# Reading a nanobody interface on a bacterial GYD domain protein

The starting design is a nanobody that sets all three of its binding loops against a largely helical face of its target, a bacterial GYD domain-containing protein.

Target sequence: MAIYMFKGTYTQASIQAMVENPVDRTALISKACESFGGKLLNVFMAFGEDDVIVITELPDDVTAAAFSAQIAVAGTASRFSTTQLLSMGDWVEACKKAKAISSGYAAPS

Starting nanobody: QLQLVESGGGLVQAGGSMRLSCAASRNTFLYEVGWHRQAPGKQRELVAKILGGSTDYADSVKGRFTISRDNTKNTVYLQMNSLKVEDTAVYYCAAEEVFMPLAYWGQGTQVTVSS

Predicted starting complex, target first:
């Protein structure tokens, strides 16, 4: 299991529809994550470059790519991106590995 | 654009069984798919819906109808058992996108239950 952040921008028509019929879509998004073998950690609307931020746990990169591809083929977002995140525990392990690696780089004299 | 085509309707005697199929033009992983029905002179009502492992049913069909899906065939099924005359209606397949309030509808299939 790994953590993935999906960021997307809704079309104007989608935003208009949500304003005219406001519904909390968290449960639907959670069920969709479960059908990919994962779970929804959080979802937020954003005031910035993107409109929605979805944070998930998914089994692997191929599954996260499949989830991204299904968002793309749905054709309802004008753009989106997927970023794998590291937990703070994973970041500690990364730092331990970096510390253990001997530098092969010779400093300029 | 998602396209939905219903099939499997027809005439059946009360107490009988029938299975409806809703074939989608592509996979429906990011859609809540449901069956709705409209009897003559009545408003369209939700019968059953499915998303992931979660299902939900109208009270009038609980225990008699089962919604399921086969992702390898992009098809959602409605198994209707112990049919009653009051189940007579046009049955529509509908899919609502998970992230956005966009819905797609099929053309409908007639189910007629005779006494």
């Amino acid at each position: 299991m790994a953590i993935y952040m999906f960021k997307g921008t809704y079309t104007q028509a989608s935003i208009q529809a949500m304003v005219e019929n406001p519904v909390d879509r968290t449960a639907l998004i959670s069920k969709a994550c479960e059908s990919f073998g994962g779970k929804l950690l959080n979802v937020f609307m954003a005031f910035g470059e993107d409109d929605v931020i979805v944070i998930t746990e998914l089994p692997d990169d191929v599954t996260a790519a499949a989830f991204s591809a299904q968002i793309a083929v749905a054709g309802t977002a004008s753009r989106f991106s997927t970023t794998q995140l590291l937990s703070m525990g994973d970041w500690v392990e990364a730092c331990k590995k970096a510390k253990a690696i001997s530098s092969g780089y010779a400093a300029p004299s | 654009q998602l396209q939905l085509v219903e099939s499997g309707g027809g005439l059946v005697q009360a107490g009988g069984s029938m299975r409806l199929s809703c074939a989608a033009s592509r996979n429906t992983f990011l859609y809540e798919v449901g069956w709705h029905r409209q009897a003559p002179g009545k408003q369209r009502e939700l019968v059953a819906k499915i998303l992931g492992g979660s299902t939900d049913y109208a009270d009038s069909v609980k225990g008699r109808f089962t919604i399921s899906r086969d992702n390898t065939k992009n098809t959602v099924y409605l198994q209707m058992n112990s049919l009653k005359v009051e189940d007579t209606a046009v049955y529509y397949c509908a899919a609502e996108e998970v992230f956005m309030p966009l819905a797609y509808w099929g053309q409908g299939t007639q189910v007629t239950v005779s006494s």

All structures and outcomes here are model predictions, not laboratory measurements. Residues are numbered sequentially along each chain, not by an antibody scheme.

In CDR1, the binder's F29 and L30 lie on a patch formed by target F36, F67, Q70 and I71. CDR2 rests against target L28 and K31. CDR3 pairs E96 with target R25, places F99 among hydrophobic side chains, and continues past target S14, A17 and M18. This design is the first reference, and a mutant replaces the reference only by outranking it.

## CDR3 around target R25

Binder E96 forms a salt bridge with target R25. What happens when E96A removes the charge?

Prediction: Binding is greatly reduced. The nanobody can no longer be placed on the target with confidence, so there are no new contacts to read. The charge pair probably helps anchor CDR3.

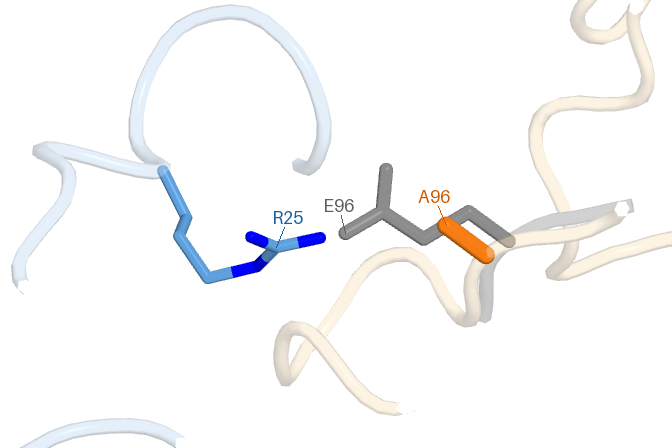
E96A is shown beside target R25, with the old side chain in gray, the new one in orange and the target residue in blue. Here and below, any dashes link polar atoms that lie close in one sampled model; the text goes by what most predictions agree on, which may be fewer bonds.

Binder P101 rests on target A17 and M18. What follows from P101G, which trades a rigid ring for a flexible backbone?

Prediction: Binding is essentially unchanged, and the reference keeps proline. Glycine only grazes target A17 and R25, while binder F99 and M100 lose backbone hydrogen bonds and V98 leaves target I29. Extra freedom in the loop may offset these losses.

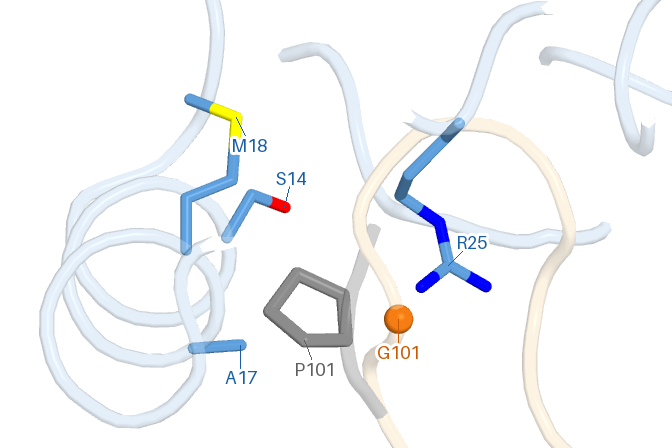
P101G is shown with target S14, A17, M18 and R25.

## CDR1 and CDR3 near target F36 and T76

Binder F29 lies against target F36 and Q70. Binder E97 touches target A74 and T76, and its backbone bonds to target R25. How do F29I and E97D, both smaller residues, fare together?

Prediction: Binding is improved, and this mutant becomes the reference. Binder I29 keeps the old partners and adds target S35, while D97 gives up only target A74. Binder V98 loses target I29. The compact side chains may fit more comfortably, but neither mutation can be credited alone.

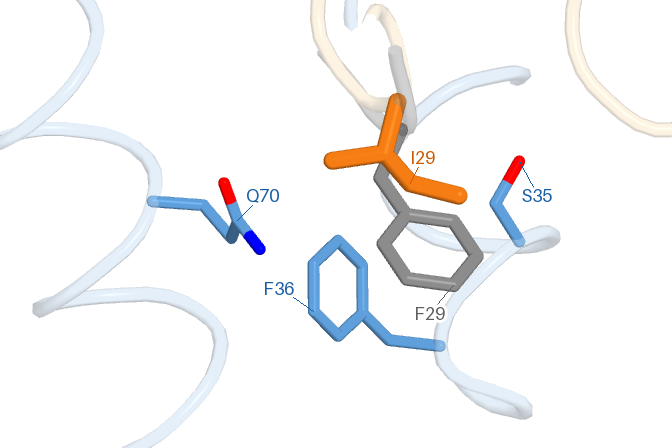
F29I is shown with target S35, F36 and Q70.

Binder D97 touches target T76 and holds target R25 through its backbone. What does D97N, similar in shape but neutral, do?

Prediction: There is no appreciable change, and D97 stays. Asparagine makes the same contacts, suggesting that the charge matters little here.

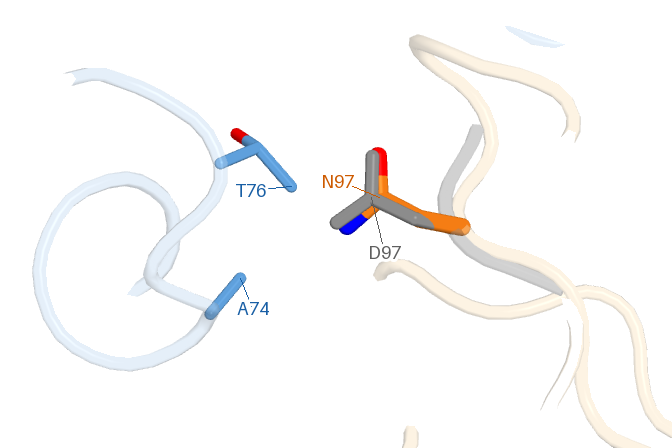
D97N is shown with target A74 and T76.

## The CDR2 contact and the CDR3 turn

Binder L51 leans on target L28 and K31. How does an aromatic ring, introduced by L51Y, compare?

Prediction: The mutant is inferior by the score. Tyrosine meets the same residues, so the contacts do not explain the drop. Leucine may simply follow these aliphatic side chains better than a broad, flat ring.

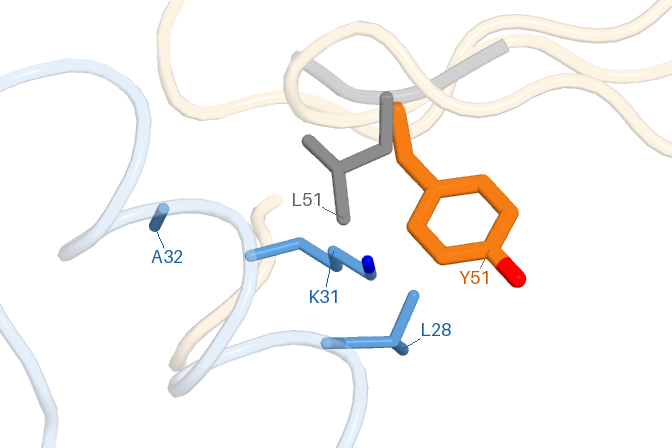
L51Y is shown with target L28, K31 and A32.

In this reference, binder P101 touches target A17, M18 and R25. What comes of enlarging it with P101Y?

Prediction: Binding is reduced. Tyrosine keeps those partners, reaches target N21, P22 and V23, and hydrogen-bonds to the backbones of target N21 and V23. More contact need not mean a better fit, and accommodating the ring may strain the loop.

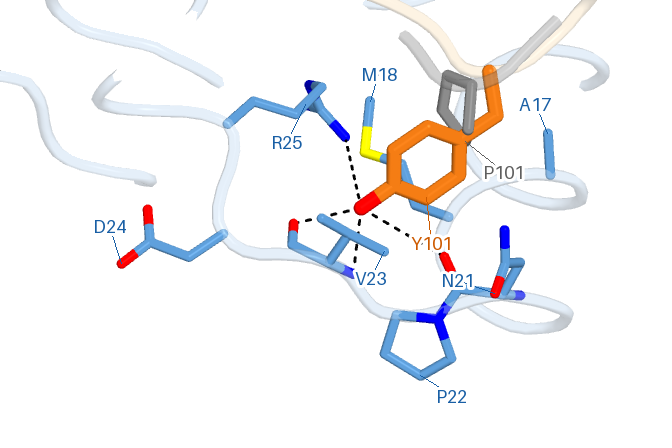
P101Y is shown with target A17, M18 and the stretch from N21 to R25.

## CDR1 around target Q70

Binder N27 hydrogen-bonds to target Q70. What is the effect of N27T, whose polar group has a shorter reach?

Prediction: Binding is about the same, and N27 remains. Threonine only brushes target Q70, so the hydrogen bond appears to contribute little.

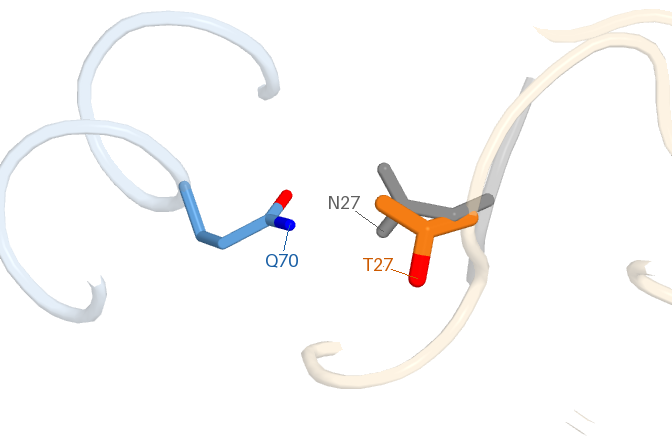
N27T is shown with target Q70.

Binder I29 contacts target S35, F36 and Q70, and binder L30 contacts target F36, F67, Q70 and I71. What if I29V and L30M reshape this hydrophobic pair?

Prediction: The score is effectively level, and neither mutation is kept. Valine loses target S35 and methionine loses target I71, while binder V98 regains target I29. The patch seems to accept several nonpolar shapes.

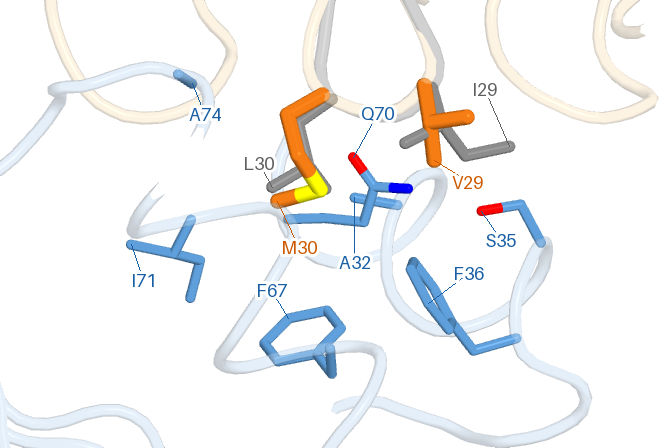
L30M and I29V are shown with target S35, F36, F67, Q70, I71 and their neighbors.

What does I29V do alone, trimming the side chain that meets target S35, F36 and Q70?

Prediction: Binding is again unchanged, and isoleucine stays. Only the contact with target S35 disappears, so it is probably dispensable.

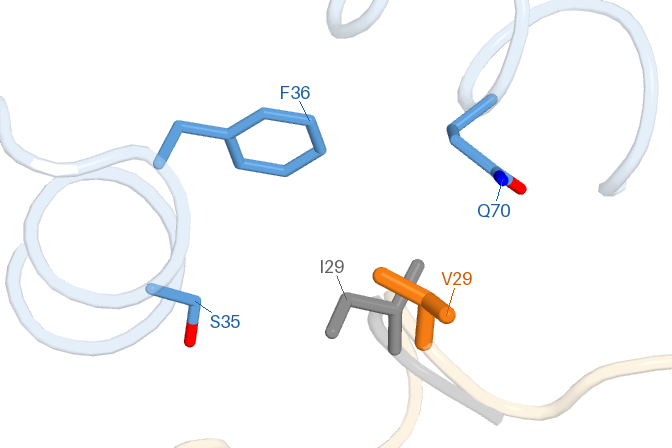
I29V is shown with target S35, F36 and Q70.

## CDR3 near target Y10 and S14

Binder F99 sits among target I29, F67 and I71, with a backbone hydrogen bond to target Y10. Suppose F99L is combined with I29F, at the binder position facing target S35, F36 and Q70. How does the pair rank?

Prediction: It is far inferior by the score, and no reliable binding arrangement emerges. The starting design accommodates F29, so suspicion falls on F99L, which may underfill its hydrophobic site. The double mutant cannot establish this.

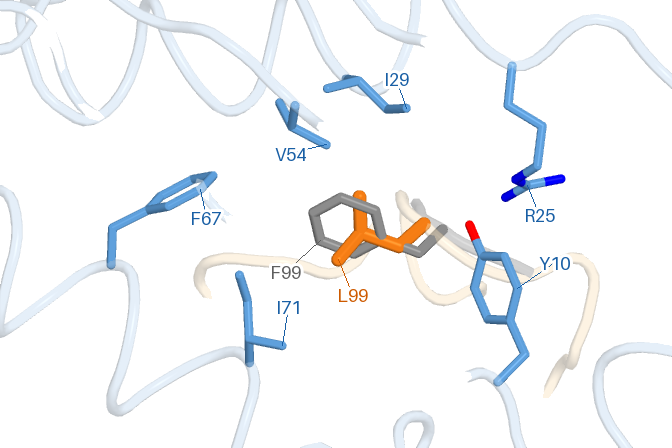
F99L is shown with target Y10, R25, I29, V54, F67 and I71.

F99Y adds a hydroxyl to the ring that lies against target I29, F67 and I71. What does that do?

Prediction: Binding is sharply reduced, and the model cannot settle on a trustworthy complex. The site probably offers the hydroxyl neither room nor a polar partner. Together with the leucine mutant, this suggests a close match to phenylalanine.

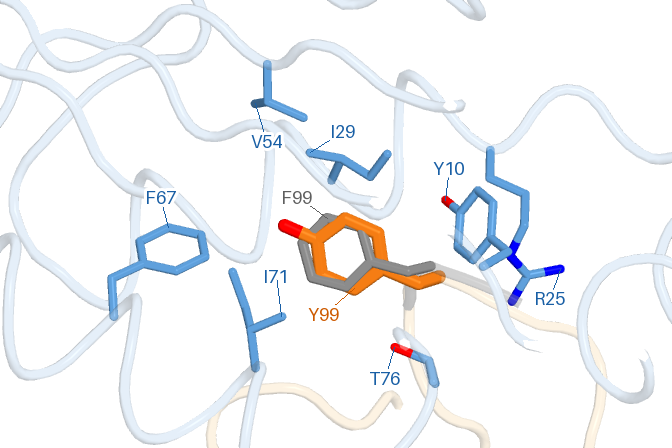
F99Y is shown with target Y10, R25, I29, V54, F67, I71 and T76.

Binder M100 touches target S14 and T76, and its backbone bonds to target R25. What happens when M100S makes it small and polar?

Prediction: The mutant is superior by the score and becomes the reference. Serine gives up target T76 and R25 but stays against target S14 and hydrogen-bonds to its backbone. Binder L102 now reaches target S14 too, while binder N27 loses its bond to target Q70. A smaller residue may let this end of CDR3 settle against the helix.

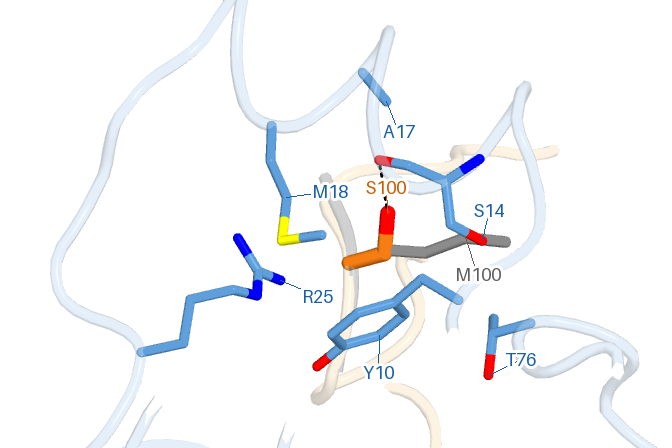
M100S is shown with target Y10, S14, A17, M18, R25 and T76.

## The target helix from A13 to M18, with the CDR1 and CDR2 contacts

Binder L30 now rests on target Q70 and I71, and binder L102 on target A13, S14 and A17. How do the more polar L30Q and L102H fare together?

Prediction: Binding is greatly reduced. Glutamine stays against target Q70 and I71 and bonds to their backbones, but histidine finds no lasting contact, and binder S100 leaves target S14 for T76. Burying an amide on a hydrophobic patch, loosening CDR3, or both could be responsible.

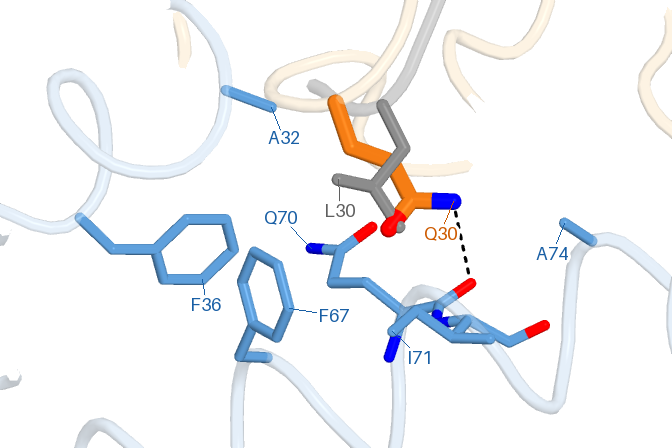
L30Q is shown with target A32, F36, F67, Q70, I71 and A74.

What about L102Q alone, replacing the leucine that covers target A13, S14 and A17?

Prediction: Binding holds steady, and the reference keeps leucine. Glutamine hydrogen-bonds to target S14, and binder L30 picks up target F67. A polar contact can apparently stand in for the packing at this position.

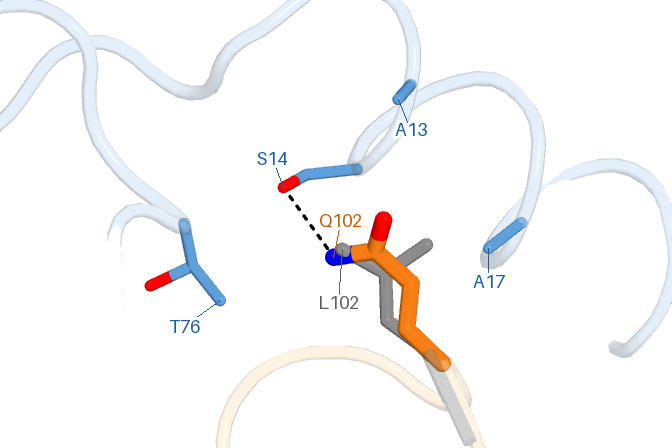
L102Q is shown with target A13, S14, A17 and T76.

Binder G52 scarcely reaches target S35, while binder S100 both touches and hydrogen-bonds to target S14. What results when G52N adds one side chain and S100G removes another?

Prediction: This pair is far inferior by the score. Asparagine contacts target K31 and S35 and hydrogen-bonds to both, and CDR1 gains contacts. Glycine exchanges target S14 for a backbone bond to target R25, while binder F99 loses its packing against target Y10 and L102 leaves target A17. The cost may come from crowding at CDR2 or from a shifted CDR3, and the two cannot be separated.

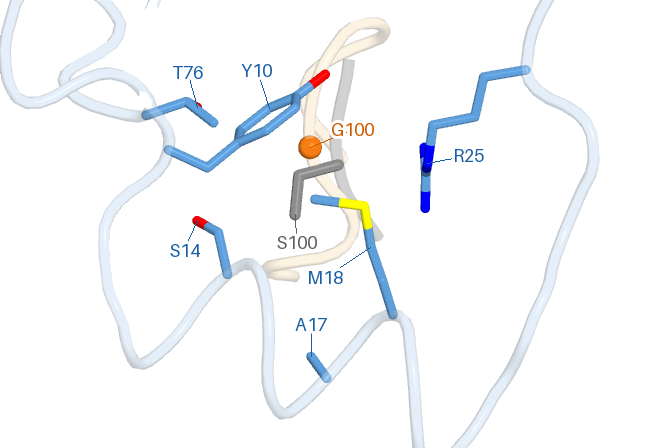
S100G is shown with target Y10, S14, A17, M18, R25 and T76.

Binder N27 now only skims target Q70, and binder P101 meets target A17, M18, N21 and R25. Where do N27D and P101W take the design?

Prediction: Binding is strongly reduced. Aspartate bonds to target Q70, tryptophan adds target V23, and binder E96 lies against target R25, but binder S100 loses its bond to target S14. Excess bulk at 101 would agree with the P101Y result, although the new charge at 27 may also contribute.

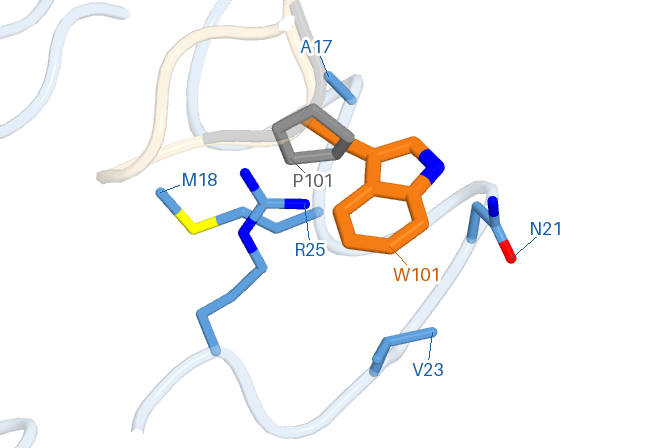
P101W is shown with target A17, M18, N21, V23 and R25.

P101G removes that same proline from target A17, M18, N21 and R25. What does it do now that the binder carries I29, D97 and S100?

Prediction: Binding is improved, making this mutant the reference. Glycine makes only glancing contact with target A17 and R25, while binder S100 gains target M18 and L30 gains target F36. Binder V98 loses target A32, and the hydrogen bonds from binder F99 and S100 to target Y10 and S14 disappear.

The contacts alone do not account for the gain. Since P101G is neutral in the starting design, its effect depends on the other residues present, perhaps because flexibility helps once the neighbor at 100 is small.

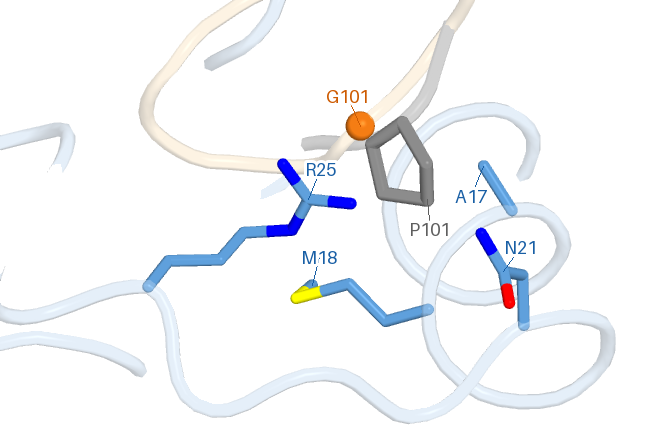
P101G is shown with target A17, M18, N21 and R25.

## The whole interface

The best design carries F29I, E97D, M100S and P101G. Its predicted binding is greatly improved over the start, and its interface is modelled with moderate confidence.

Final nanobody: QLQLVESGGGLVQAGGSMRLSCAASRNTILYEVGWHRQAPGKQRELVAKILGGSTDYADSVKGRFTISRDNTKNTVYLQMNSLKVEDTAVYYCAAEDVFSGLAYWGQGTQVTVSS

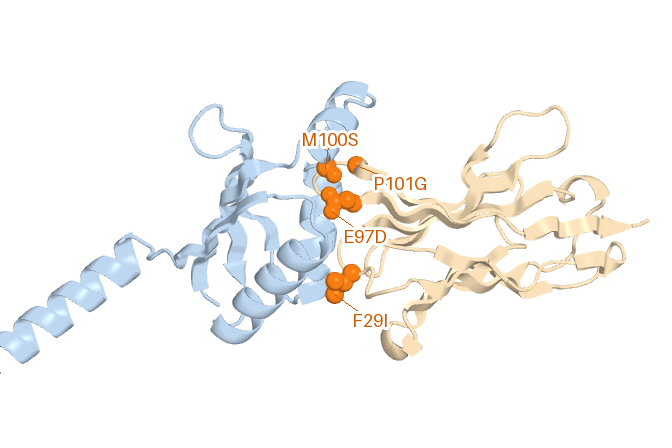
The final complex is shown with the target in pale blue, the binder in pale orange and the side chains that differ from the start as orange spheres.

What does this target want from a binder? The predictions favor two anchors in CDR3: an acidic E96 paired with target R25, and phenylalanine at 99 against target Y10, I29, F67 and I71. Beside them, they favor a small, flexible serine and glycine at 100 and 101, near target S14, A17 and M18.

Around this core, they favor aliphatic residues at binder positions 29 and 30, facing target F36 and Q70, and leucine over tyrosine at 51, facing target L28 and K31. Other binder positions are more forgiving, with threonine tolerated at 27, asparagine at 97 and glutamine at 102.

The predictions argue against replacing E96 with alanine, adding a hydroxyl to F99, or placing a large aromatic residue at 101. Leucine at 99, glutamine at 30 and glycine at 100 also deserve caution, though each appears only in a double mutant. On this surface, preserving the anchors and keeping the CDR3 turn small does more for predicted binding than accumulating contacts.